# Mutating a nanobody against a viral NADAR domain

The starting design was a 113-residue nanobody (VHH) directed at a NADAR domain-containing protein from a viral metagenome. Every structure and outcome below is a computer prediction, and none was measured in a laboratory.

Target sequence: MAIAFSSKTEAYKEFSNFHPSPIVIDGISYRTVEHFFQSQKFPTSPELQAKIRDAPTPVGAKRMGKRPSPHFRADWDQVKEEIMLKGLKAKFQDPILAALLKSTGTAFLQEASPWDSYWGTGKGCGRNRMGILLMQVRTGLNV

Starting nanobody: DVQLVESGGGLVQPGGSLRLSCAASESITSGDIFAWYRQGPGEQRELVAVIFGGDKTVYADSVKGRFTISRDNAKNMVYLLMSNLRPEDTAVYYCNRERYGPWGQGTQVTVSS

Structure prediction before any mutation:
């Protein structure tokens, strides 16, 4: 009925933004959705975007995206879900990942992240926006 | 580059069984994702079965309940056990890894009475 996932779970770890899932968006390659997402915080600094894209790990990309910067876009909270959805749509064009997502049928998807109450479930009351966006992408995969 | 070599195809009657094998040229780990694809005459290559890390498996609807993907990491092998074969399963079968690489030669499966 419900599927909880994280980068550390045995099953469904592929749904995590940290899963190695090379994507191309607007002609630019990213190693993971996390690299894409964090880079989009700084649209006026191509240099900072490139450093984030080139981070060796998604943890590194996330750390760079969290550092204070005068280049941080002021409208981030208004656009972050649209940006996340764009990254997820690109990721799930991969037929293997699409097959996994479709295999979840109508199950409720939850990002099991105790420290993230916006994208994940937090301690149980989080908004689970990651899971909600994944279910939106699942609905868009044929039929 | 990891090379994948398919084998085990052949001619079989409807209702029969075959086991396809996929030998990897390099060590495989529990985190690797492998898939079997097939391509029938005049058709596009279609995904048949996937095995993910943690041994989660996913199947195309047309083969669900009849085909089983598995792997033996110690032997660098991935398998597709095909049961209750039908004429529409006739195709060249290919093994591949999550990240795209060159397609191998494949192995022909022909289901005919």

Residues are numbered sequentially along each chain, not by an antibody scheme. The nanobody sat against two helical regions of the target and their neighbouring loops. Its A35, L47 and V50 gathered around target I96. In CDR2, F52 lay against target E14, I96 and L100, K56 against Y12 and L100, and V58 against A99 and S103. In CDR3, Y100 touched target P95, while E98 hydrogen-bonded to target H19 and lay near the like-charged D94.

Mutations are all in the binder. Each mutant was built on, and compared with, the best design so far, called the incumbent.

## G53Y and G54A

This mutant ranked worse and was dropped. Both CDR2 glycines had grazed target E10, and G53 also E14. With side chains added, the nanobody could not be placed confidently. Crowding or lost backbone freedom may have been responsible, at either position.

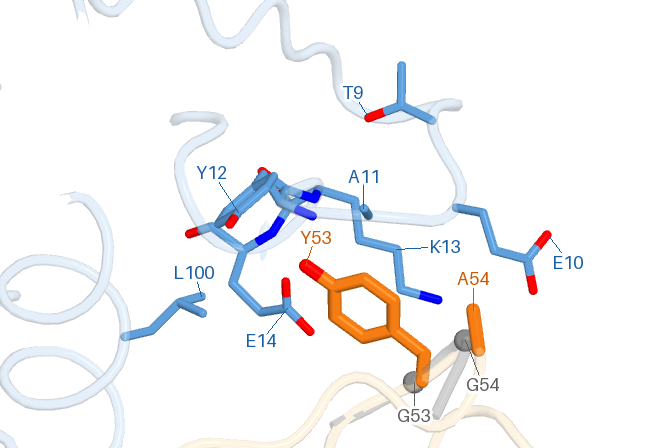
G53Y and G54A overlaid on the earlier pose near target E10 to E14, with old side chains gray, new ones orange and target residues blue. Dashes in these pictures mark polar contacts in a single prediction; the description keeps to bonds found in a majority of the models.

## G31H

G31H was predicted to be neutral and was not kept. The CDR1 glycine had no consistent partner, whereas histidine hydrogen-bonded to target K13. An exposed hydrogen bond may gain little, because water can satisfy the same groups.

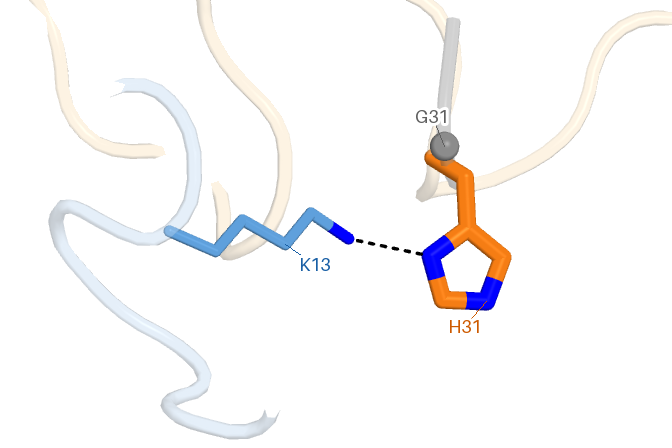
G31H beside target K13.

## F52L and G54S

Together these mutations ranked worse, so the starting design stayed. F52 had spanned target E14, I96 and L100, and G54 had brushed E10. No reliable pose emerged for the mutant. Leucine lacks the broad face of a ring, but the serine could also have been at fault.

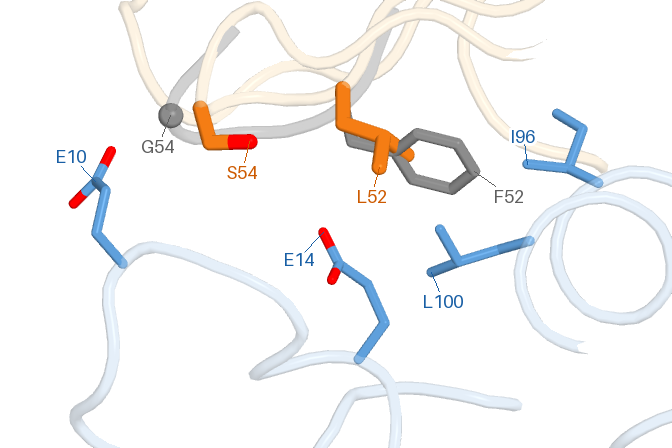
F52L and G54S with target E10, E14, I96 and L100.

## F52Y

F52Y ranked better and became the incumbent. Tyrosine preserved the packing against target E14, I96 and L100 and added hydrogen bonds to the backbone of I96 and L100. Elsewhere, the backbone of binder G53 gained a hydrogen bond to target E14, while binder A35 left I96. The new hydroxyl probably anchored a ring that already fitted.

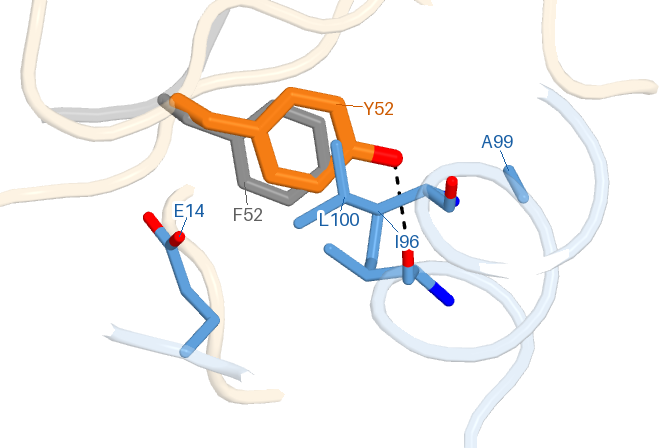
F52Y among target E14, I96, A99 and L100.

## Y52M

The prediction for Y52M was strongly deleterious, and tyrosine was retained. The model no longer settled on a binding mode. Methionine is hydrophobic, but it has neither the rigid ring that had rested on target E14, I96 and L100 nor a hydroxyl to reach the backbone, which likely explains the drop.

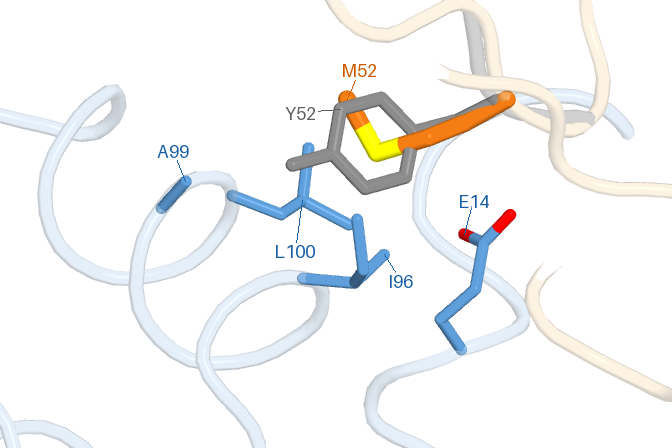
Y52M superimposed on the earlier pose, with target E14, I96, A99 and L100.

## Y100F

Y100F ranked level with the incumbent and was set aside. By this stage binder Y100 had no persistent target contact. Phenylalanine reached target P22, but this apparently peripheral packing brought no advantage.

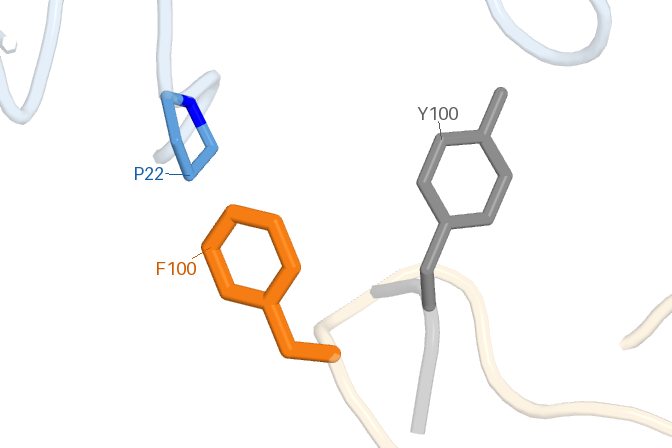
Y100F near target P22, with the old binder superimposed on the new pose.

## Y52D and K56N

The pair ranked far worse and was discarded. Binder Y52 had packed on target E14, I96 and L100, and K56 on Y12 and L100; the mutant's placement was uncertain. Short polar side chains would cover this largely hydrophobic surface poorly, and aspartate might repel E14, though the two mutations cannot be judged separately.

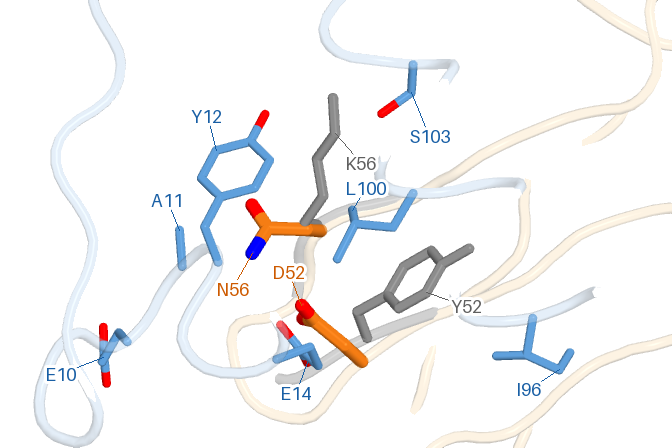
Y52D and K56N overlaid on the earlier pose, near target Y12, E14, I96 and L100.

## S30R and G53F

These mutations were predicted to be deleterious and were not adopted. Binder S30 had lacked a regular partner, and arginine formed a salt bridge with target E10. F53 kept the glycine's backbone hydrogen bond to target E14 and packed against K13, E14 and H19. Binder A35 and R99 also gained packing, on target I96 and P20 respectively. The contacts do not explain the decline: a busier interface was not a better one.

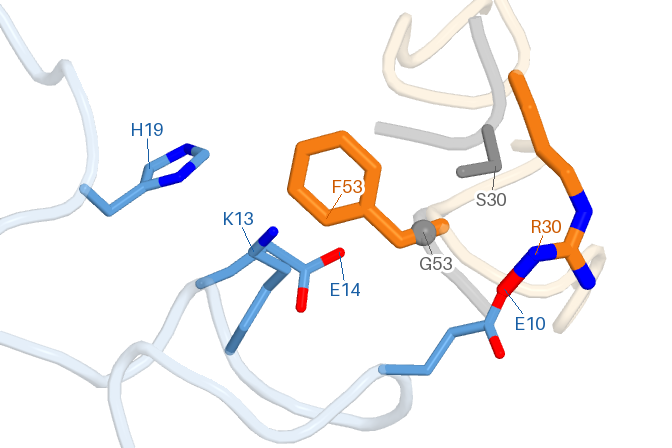
S30R and G53F with target E10, K13, E14 and H19.

## K56I

K56I left the ranking essentially unchanged, so lysine stayed. Isoleucine covered target Y12 and L100, as lysine had, and added A11. This suggested that the site used lysine's hydrocarbon stem more than its charge.

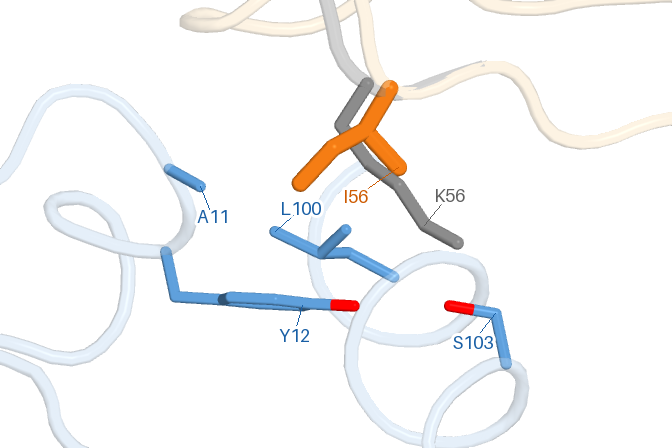
K56I against target A11, Y12 and L100.

## I33P

The predicted effect of I33P was neutral, and it was not carried forward. Isoleucine had leaned on target E14. Proline instead met target I96, as did binder A35, so one set of contacts seems to have compensated for the other.

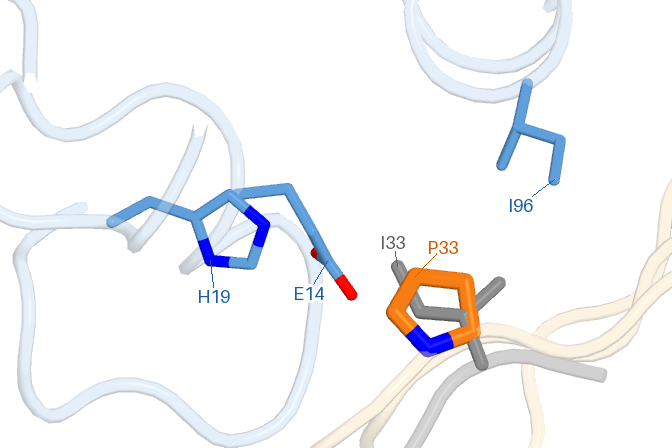
I33P with target E14, H19 and I96.

## I33M and Y100V

This combination ranked far worse and was rejected. Binder I33 had touched target E14, Y100 had no stable partner, and the mutant yielded no trustworthy pose. Each position had tolerated a different substitution, and the contacts leave the cause of this drop unclear.

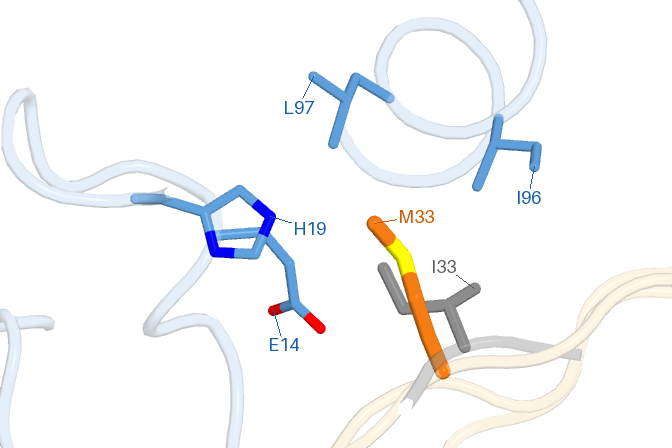
I33M near target E14, H19, I96 and L97.

## G53S

G53S was predicted to be beneficial and joined F52Y in the incumbent. Serine kept the backbone hydrogen bond to target E14 and added one from its side chain. A small hydroxyl group seems suited to this polar spot, where aromatic residues had appeared only in lower-ranking double mutants.

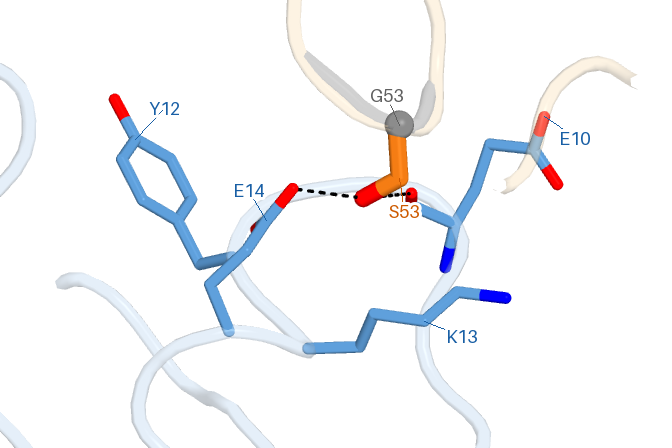
G53S beside target E10, Y12, K13 and E14.

## K56I and E98Y

This mutant ranked far better, and both mutations were kept. Binder E98 had hydrogen-bonded to target H19 but sat close to the negative D94. Tyrosine removed that like-charge pairing, hydrogen-bonded to D94 and packed against H19, D94, I96 and L97.

Binder I56 covered target A11, Y12 and L100, where lysine had by then touched only L100. Binder S53 gained hydrogen bonds to the backbone of target Y12 and K13, V50 gained packing on I96, and V58 lost S103. Because K56I alone had been neutral, E98Y was probably the main contributor, although that earlier comparison predated G53S.

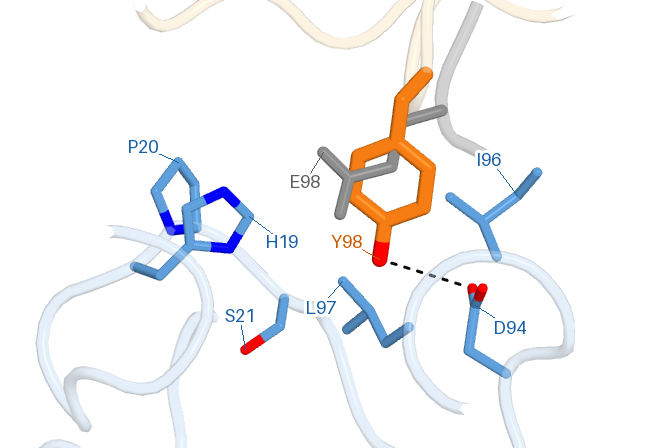
E98Y among target H19, D94, I96 and L97.

## Y52L and S53V

The prediction for this pair was strongly deleterious, and the incumbent stood. No dependable pose was found. Leucine removed the ring and hydroxyl that had engaged target I96 and L100, while valine removed a hydroxyl from the network around target Y12, K13 and E14. Either loss could have mattered.

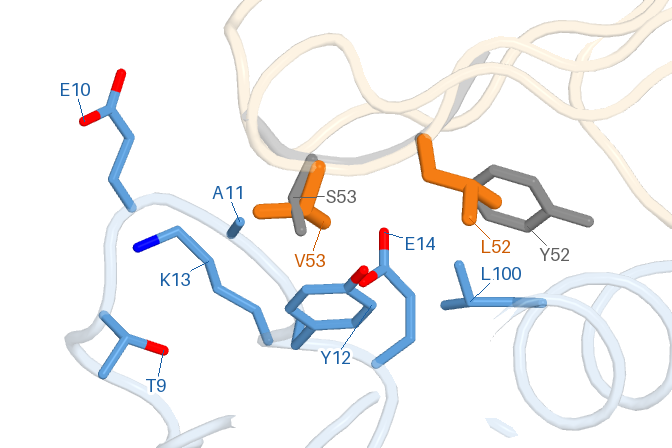
Y52L and S53V placed on the earlier pose, near target Y12, K13, E14 and L100.

## I56V and G101A

The double mutant ranked better and replaced the incumbent. Valine held on to target Y12 and L100 but gave up A11, and binder position 101 made no lasting contact as either glycine or alanine. Binder V58 regained target S103, Y98 lost H19, and R99 lost a hydrogen bond to the backbone of P20. These shifts do not clearly account for the gain, and neither mutation was tested alone.

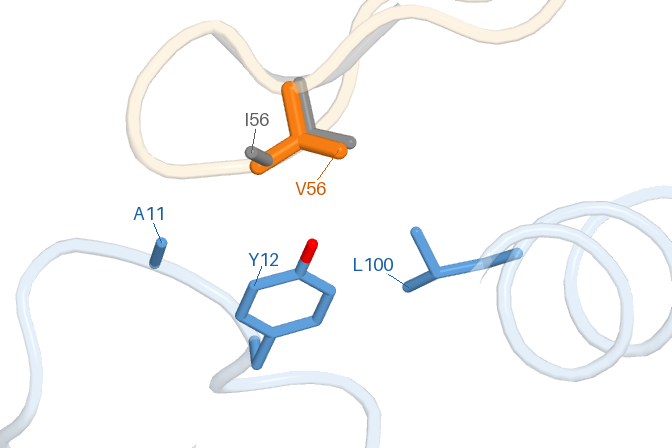
I56V with target A11, Y12 and L100.

## Y52M and Y98H

These mutations ranked worse and were not retained. Histidine reproduced the hydrogen bond from binder Y98 to target D94 and its packing on D94, I96 and L97. Methionine still touched target I96 and L100 but lost E14 and the backbone hydrogen bonds. Binder S53 traded its bonds to the backbone of target Y12 and K13 for one to E10, and V56 picked up A11. Y52M was the likelier cause, given its earlier result alone, though histidine may have contributed.

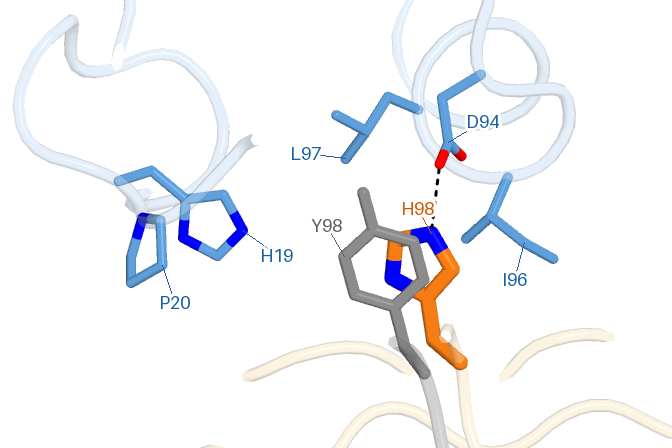
Y98H near target H19, D94, I96 and L97.

## What this target wants from a binder

The best design carried F52Y, G53S, K56V, E98Y and G101A. It ranked far better than the start, with a confidently predicted interface.

Final nanobody: DVQLVESGGGLVQPGGSLRLSCAASESITSGDIFAWYRQGPGEQRELVAVIYSGDVTVYADSVKGRFTISRDNAKNMVYLLMSNLRPEDTAVYYCNRYRYAPWGQGTQVTVSS

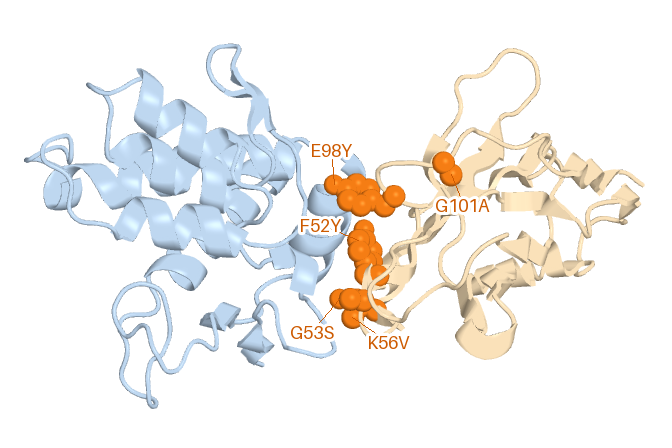
The final complex, with the target pale blue, the binder pale orange and side chains that differ from the start as orange spheres.

The predictions favored covering target I96 and L100 with hydrophobic side chains and anchoring them with hydrogen bonds. Binder position 52 did best as tyrosine, whose ring packed there while its hydroxyl reached the target backbone. Position 53 favored a small polar serine facing target Y12, K13 and E14. At position 98, the predictions pointed to an uncharged ring able to hydrogen-bond to target D94 and pack on I96 and L97.

Around these anchors, binder L47 and V50 met target I96, a compact hydrophobic residue at 56 covered Y12 and L100, and V58 lay on A99, L100 and S103. Binder G54 made a backbone-to-backbone hydrogen bond with target E10.

The predictions argued against losing the ring at binder position 52 and, less directly, against an acid beside target D94. Bulky or hydrophobic residues at 53 and replacements for G54 also deserve caution, although they were tried only alongside other mutations. Extra peripheral contacts, such as those from binder positions 31 and 100, offered no predicted benefit.